The binder covered a patch of the Piroplasmida ribosome assembly factor Mrt4 where a helix, several strands and their neighbouring loops presented a mixture of nonpolar and charged side chains. Nothing was measured in a laboratory: all structures were predicted, and each outcome was judged from the computed interface.

Target sequence: MAISKRRNPLHTSICKKDGKKKIKLVENIRETLENFIKKNDNSTFVYLISLNNQRNSPLKTLRSLLLPGRVFYGKNKVMRIAFGTKPEDEIHDNIHKISKNINGETAVLITSEDPEVVIKKVKEYKVRDFSKAGNIATDTIVLKVDGKEFDEIPGSMEPQFRQLGMPTALNMGKIILMGDFTLCEKDKPLTPNQTHLLKLFGIRMSLFEANVLGFWNDGHYKQLA

Starting minibinder, 63 residues: GFDVDLDGIDIAVYAKPGRPVRAYFEFRGEMYKVQFNADGLTEEELAELVREKVAEFLREKFQ

In silico complex, binder last:
Amino acid sequence: MAISKRRNPLHTSICKKDGKKKIKLVENIRETLENFIKKNDNSTFVYLISLNNQRNSPLKTLRSLLLPGRVFYGKNKVMRIAFGTKPEDEIHDNIHKISKNINGETAVLITSEDPEVVIKKVKEYKVRDFSKAGNIATDTIVLKVDGKEFDEIPGSMEPQFRQLGMPTALNMGKIILMGDFTLCEKDKPLTPNQTHLLKLFGIRMSLFEANVLGFWNDGHYKQLA
Amino acid sequence: GFDVDLDGIDIAVYAKPGRPVRAYFEFRGEMYKVQFNADGLTEEELAELVREKVAEFLREKFQ
Repeated sequence: MAISKRRNPLHTSICKKDGKKKIKLVENIRETLENFIKKNDNSTFVYLISLNNQRNSPLKTLRSLLLPGRVFYGKNKVMRIAFGTKPEDEIHDNIHKISKNINGETAVLITSEDPEVVIKKVKEYKVRDFSKAGNIATDTIVLKVDGKEFDEIPGSMEPQFRQLGMPTALNMGKIILMGDFTLCEKDKPLTPNQTHLLKLFGIRMSLFEANVLGFWNDGHYKQLA
Repeated sequence: GFDVDLDGIDIAVYAKPGRPVRAYFEFRGEMYKVQFNADGLTEEELAELVREKVAEFLREKFQ
């Protein structure tokens, strides 16, 4: 089946798509900021939000929590262009300081909500999720021979646990552990097998959280601690 | 706007003629806002008034 090659010239489409996405993001940020300023004047804020353990679903929920404010999360370089990076090319007084502080996993929020409200909302929003391979384990987890971790797991899954490196066996149709097993060790990178085991046991080590780094309002940027 | 220091507290001050002065600062991990009316002050006079208002706020809130 060769339908994908004929219908989607990969190289050409990717180049045009990437260019249009960058231009669109810059335009959306600028248009949003100007619309807020037009409606709210000096009550318009631009917040920098750092994201730890970013995932699409928690970010979508965070966007909803911060409505009617608009959250933007794109390539750092593109978001910096939207505000300007120097006094000579910035779109508002001192807003280039937002760009100077866009580093790492950073989102931008444009809203009319006051800092005391926004900072509290962002600080209180935390979401547990499953870790990815390479993430650092937050806890040491050891499964004991007489533990109850397999009580609710069907015996048919035993080969999967064995394939992932656990010393398991079947006894009377139930999964048993043949010896104590260290699933992961605190402060060590998780392997793909370890993350798969964490998922099978429903253990969510990853914590999505966000923090406000600073905000711009009415020609002045404030950096937060 | 401009920045004011009160004993290590960094206060962001926003003032325009005919509108209330807004002062934002962090104290003990929380963000606070102090707002008051003032017109016709120099930046230095306003900075001193902001220090006074923030100090008063902190005394009232934390006794």

## Round 1: positions 16 and 33

Lys16→Arg + Lys33→His was predicted to reduce binding relative to the starting design. Binder Lys16 had formed a salt bridge with target Asp218, and binder Lys33 another with target Asp114. The variant could not be placed reliably and was dropped. A shorter, mostly neutral histidine may have lost the second bridge, but neither mutation was tested alone.

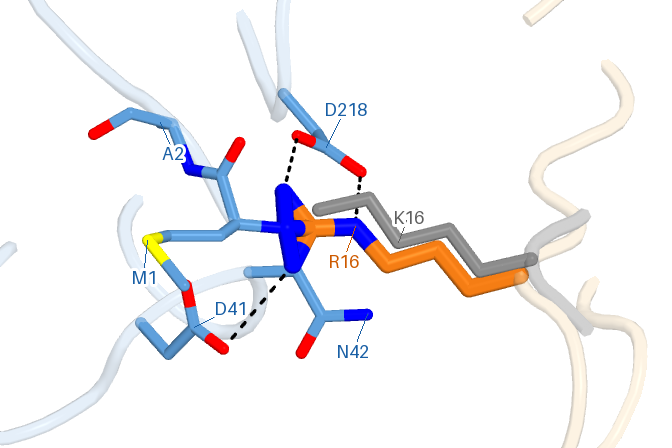
Lys16→Arg near target Asp41, Asn42 and Asp218, with the old side chain gray, the new one orange and target residues blue. Each close-up shows one of several predicted models, with close polar atoms joined by dashes; some don't hold up in repeat predictions, and the text doesn't count them.

## Round 2: positions 1 and 24

After Gly1→Pro + Tyr24→Phe, the binder was predicted to hold the target far more loosely than the starting design did. Gly1 had only grazed the target, whereas Tyr24, on the third strand, had packed against target Pro115 and Phe215 and hydrogen-bonded to Asp114. Phenylalanine lacks the hydroxyl for that bond, a plausible cost, although no dependable pose emerged to confirm it.

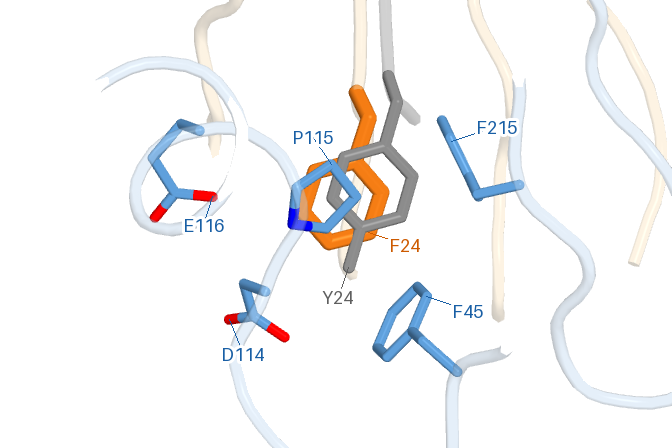
Tyr24→Phe beside target Phe45, Asp114, Pro115 and Phe215.

## Round 3: positions 24 and 26

By the model's reckoning, Tyr24→Phe + Glu26→Lys made a weaker binder than the starting design. Phe24 still packed against the target but made no hydrogen bond to its Asp114. Lys26 gave up the glutamate's contacts with target Leu224 and the Ala225 backbone. Hydrogen bonds to target His220 and Lys222 also disappeared elsewhere, and the contacts gained apparently did not compensate.

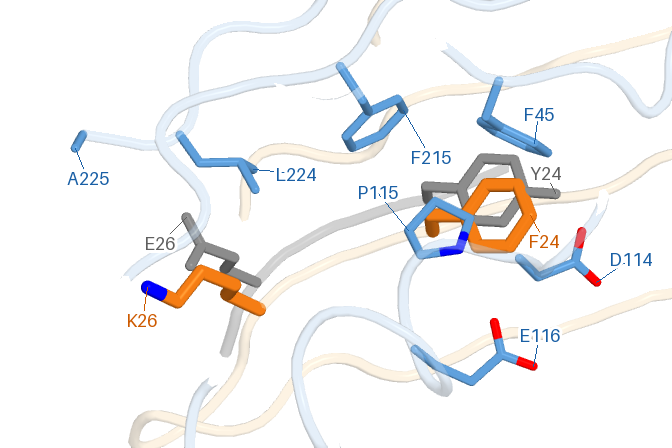
Tyr24→Phe + Glu26→Lys with target Asp114, Pro115, Leu224 and Ala225.

## Round 4: positions 12, 16 and 31

With Ala12→Trp + Lys16→Arg + Met31→Arg, predicted affinity fell far below that of the starting design. Ala12 had rested against target Lys222, and Met31, on the fourth strand, against target Pro115, Glu116, Ile119 and Leu224. No reliable complex was obtained, but tryptophan may have crowded the first site, while arginine brought charge to the largely nonpolar second.

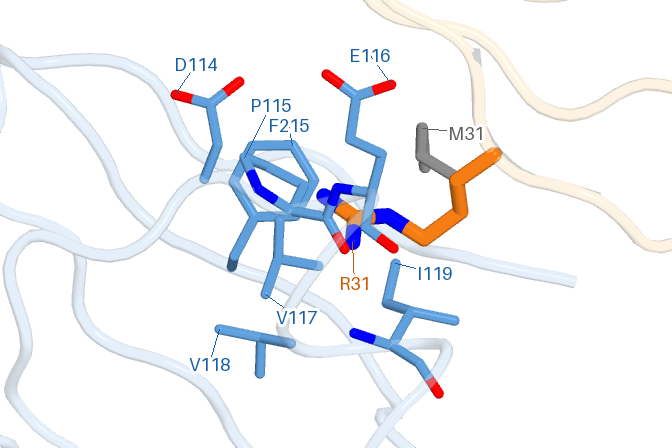
Met31→Arg laid onto the earlier pose, near target Pro115, Glu116 and Ile119.

## Round 5: positions 10 and 30

Against the starting design, Asp10→Pro + Glu30→Tyr lost heavily on predicted affinity. Asp10, on the second strand, had held target Lys222 through a backbone hydrogen bond and a salt bridge, while Glu30 had merely brushed target Lys123. Proline has no amide hydrogen and fits strands poorly, so it was the likelier cause, though the variant's placement was uncertain.

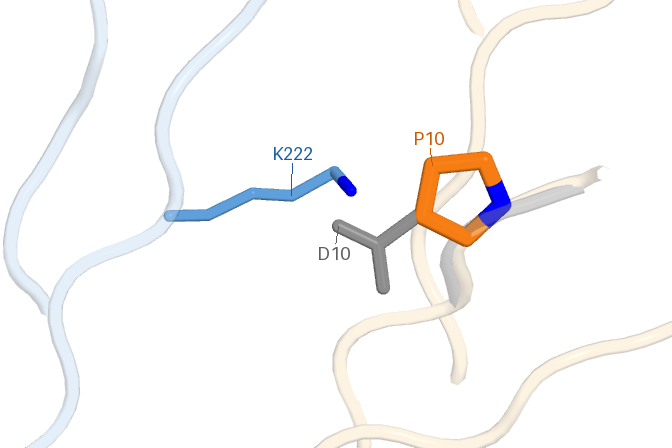
Asp10→Pro laid onto the earlier pose, beside target Lys222.

## Round 6: positions 10, 14 and 19

When Asp10→Ser + Tyr14→Phe + Arg19→Tyr was put into the binder, predicted affinity rose, making this the best design so far. Ser10 kept the backbone bond to target Lys222 and replaced the salt bridge with a hydrogen bond. On the same strand, Phe14 lost a hydrogen bond to target His220 but added packing against Phe215, a good match for a nonpolar ring.

Tyr19 made only glancing contact where arginine had bonded to target Asn42, and binder Lys16 now paired with target Asp41. No single mutation could be credited with the gain.

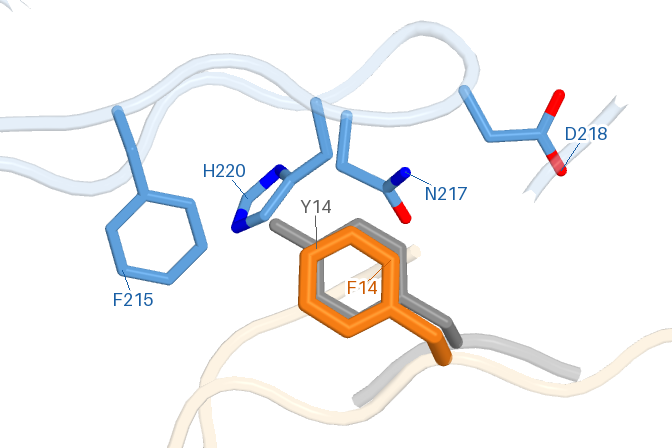
Tyr14→Phe among target Phe215, Asn217 and His220.

## Round 7: positions 2, 16 and 31

Phe2→Met + Lys16→Arg + Met31→Tyr did essentially nothing to predicted binding, so the round 6 design was retained. Position 2 stayed at the fringe of the interface, and Tyr31 covered the same target residues as methionine. Arg16 bridged to both Asp41 and Asp218 of the target, but binder Tyr24 lost its packing against target Phe215. Gains and losses may have cancelled.

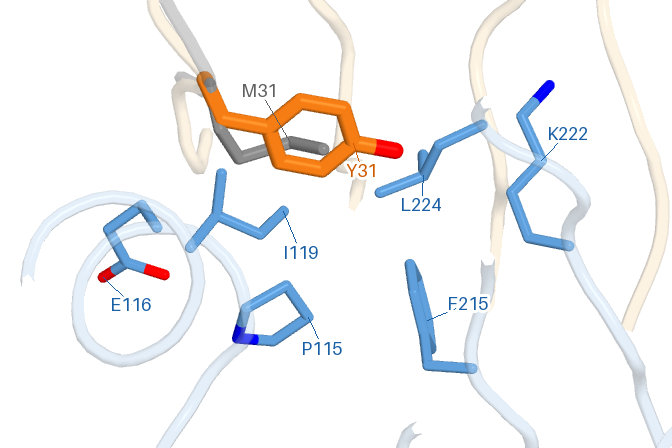
Met31→Tyr with target Pro115, Glu116, Ile119 and Leu224.

## Round 8: positions 10 and 12

After Ser10→Asp + Ala12→Tyr, the modelled grip on the target was far looser than that of the best design so far. Both positions had contacted target Lys222, and the variant found no convincing pose. Since aspartate had been accommodated in the starting design, suspicion fell on the bulky ring at position 12, as in round 4.

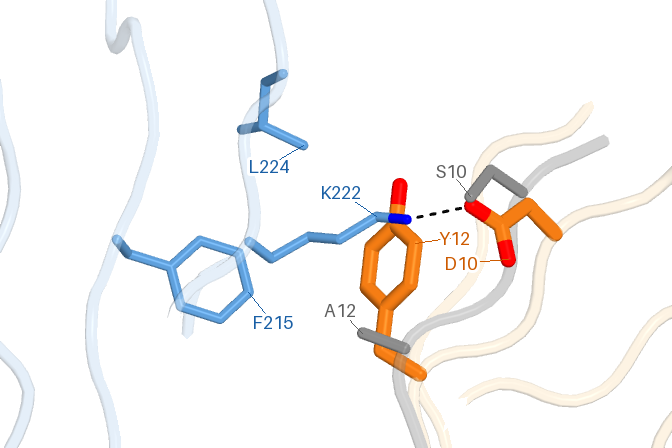
Ser10→Asp + Ala12→Tyr near target Phe215, Lys222 and Leu224.

## Round 9: positions 11, 16 and 24

The model rated Ile11→Glu + Lys16→Asn + Tyr24→Val a much weaker binder than the best design so far. With no trustworthy pose, several explanations remained open. Asparagine could not keep the salt bridge to target Asp41, and valine lacked the ring and hydroxyl that had engaged target Asp114. Ile11 had scarcely met the target, so a charge there might instead have disturbed the binder's fold.

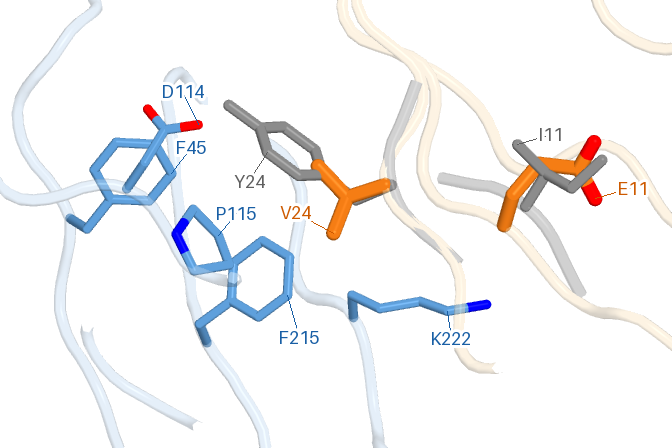
Ile11→Glu + Tyr24→Val laid onto the earlier pose, with target Asp114, Pro115, Phe215 and Lys222.

## Round 10: positions 16 and 60

With Lys16→Arg + Glu60→Arg, computed affinity rose above that of the round 6 design, and both mutations were kept. Lysine had reached only target Asp41, whereas Arg16 also paired with target Asp218 and lay against Asn42. Its broad guanidinium group seemed suited to spanning two acidic loops. Position 60, on the binder's helix, made no lasting target contact, although its charge reversal may have contributed.

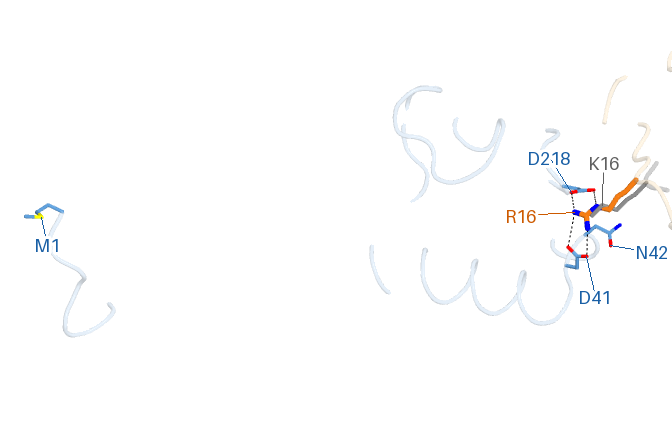
Lys16→Arg with target Asp41, Asn42 and Asp218.

## Round 11: positions 12 and 14

Against the round 10 design, Ala12→Gly + Phe14→Lys lost by a wide margin on predicted affinity. The mutations removed the methyl group touching target Lys222 and the ring lying against target Phe215, Asn217 and His220. The variant could not be positioned with confidence, but lost packing and a more flexible strand were plausible causes.

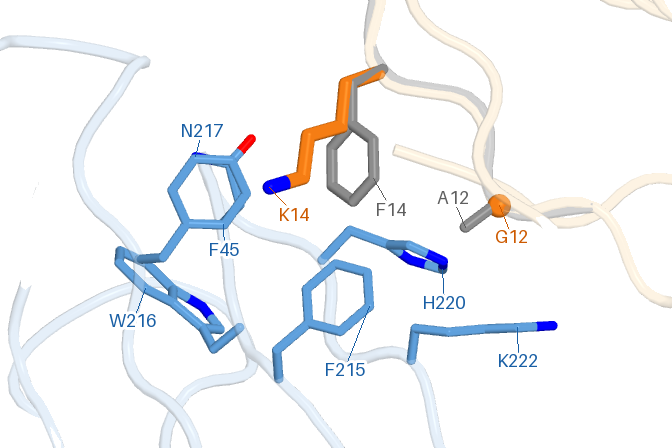
Ala12→Gly + Phe14→Lys laid onto the earlier pose, near target Phe215, Asn217, His220 and Lys222.

## Round 12: positions 15 and 52

When Ala15→Pro + Glu52→Arg was introduced, predicted affinity rose, and the variant became the best design so far. The contacts did not explain this: Pro15 only skimmed target Asp218, Arg52 on the helix had no stable target partner, and binder Glu26 lost its packing against target Leu224. Proline may have stiffened the binder loop carrying Arg16.

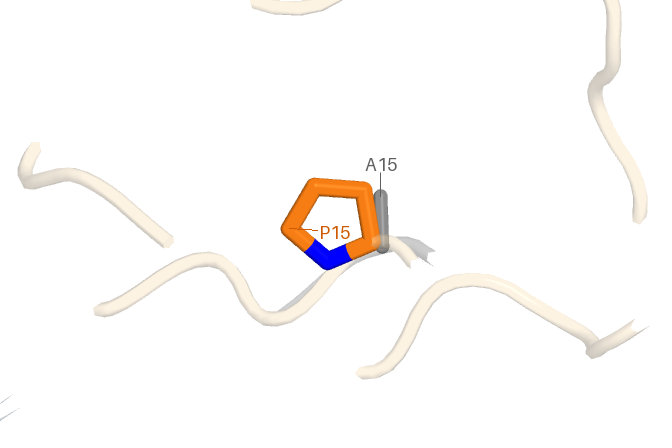
Ala15→Pro, with no target residue close enough to be drawn.

## Round 13: positions 14 and 19

Phe14→Tyr + Tyr19→Lys greatly reduced predicted binding relative to the best design so far. Tyr14 kept the ring's contacts and added a hydrogen bond to the backbone of target His220. Lys19 formed a salt bridge with target Asp41, replacing tyrosine's hydrogen bond there and its packing against target Asn42. Binder Tyr24 also lost contact with target Phe215, so lost packing may have outweighed the new polar bonds.

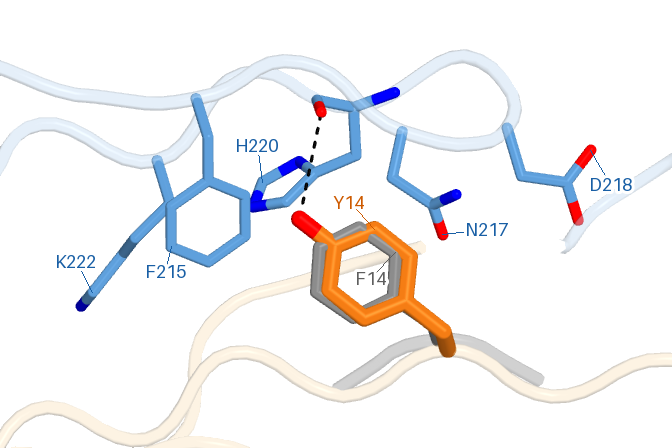
Phe14→Tyr beside target Phe215, Asn217 and His220.

## Round 14: positions 14, 16 and 60

After Phe14→Tyr + Arg16→Lys + Arg60→Glu, the binder was expected to hold on far more loosely than the best design so far. Undoing round 10 cost position 16 its contacts with target Asp218, while Tyr14 again bonded to the backbone of target His220. Its presence in two large losses suggested that this site preferred phenylalanine, although the mutation was never isolated.

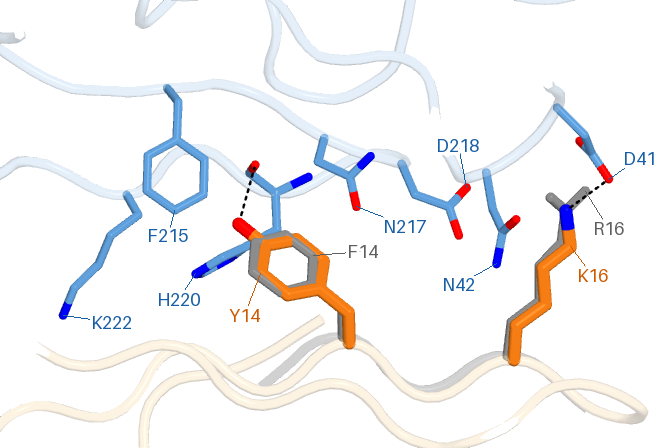
Phe14→Tyr + Arg16→Lys with target Asp41, Phe215, Asp218 and His220.

## Round 15: positions 24 and 29

By the model's estimate, Tyr24→Ser + Gly29→Tyr gave a far weaker binder than the best design so far. Serine was probably too small to replace a ring packed against target Phe45, Asp114, Pro115 and Phe215. Gly29 had made a backbone hydrogen bond to target Lys123, and tyrosine may have distorted that binder loop. No reliable pose was available to distinguish these causes.

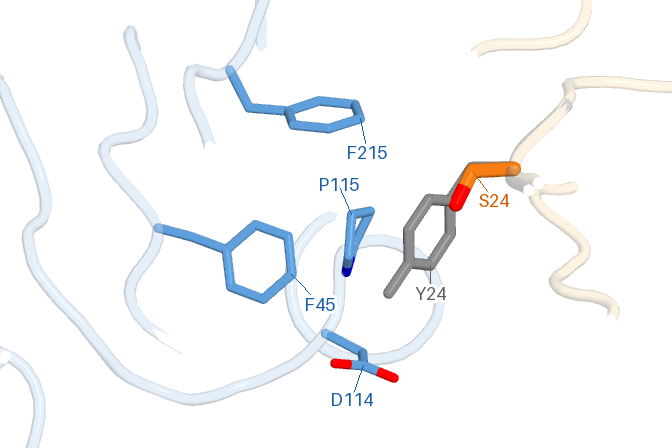
Tyr24→Ser laid onto the earlier pose, among target Phe45, Asp114, Pro115 and Phe215.

## The resulting design

The round 12 design was the best overall, with far stronger predicted binding than the start and a confidently modelled interface. It carried Asp10→Ser + Tyr14→Phe + Ala15→Pro + Lys16→Arg + Arg19→Tyr + Glu52→Arg + Glu60→Arg.

Final sequence: GFDVDLDGISIAVFPRPGYPVRAYFEFRGEMYKVQFNADGLTEEELAELVRRKVAEFLRRKFQ

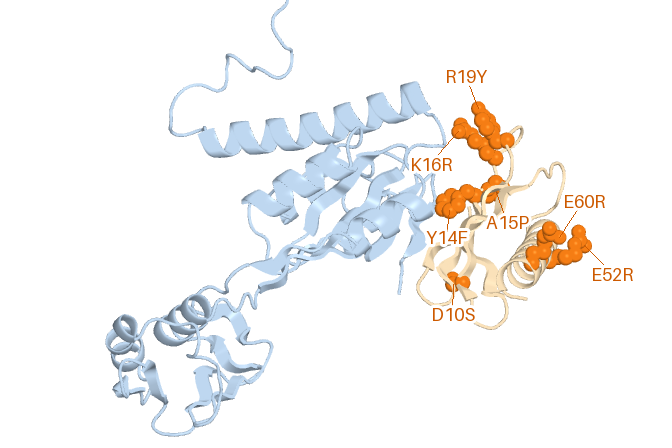
The final complex, with the target pale blue, the binder pale orange and side chains that differ from the start as orange spheres.

The predictions favored an aromatic centre on the binder: phenylalanine at 14 against target Phe215 and His220, and tyrosine at 24 bonded to target Asp114. Beside target Lys222, they favored a small alanine at 12 and a residue such as serine at 10 that preserved the backbone bond. Methionine or tyrosine at 31 covered the patch around target Ile119.

At the edges, the preferred binder placed Arg16 between target Asp41 and Asp218, Tyr19 against target Asn42, Lys33 by target Asp114 and Gly29 by target Lys123. Although all the evidence came from combined mutations, the predictions argued against proline at 10, bulky rings or glycine at 12, tyrosine or lysine at 14, charge at 11 or 31, and replacing the tyrosine at 24.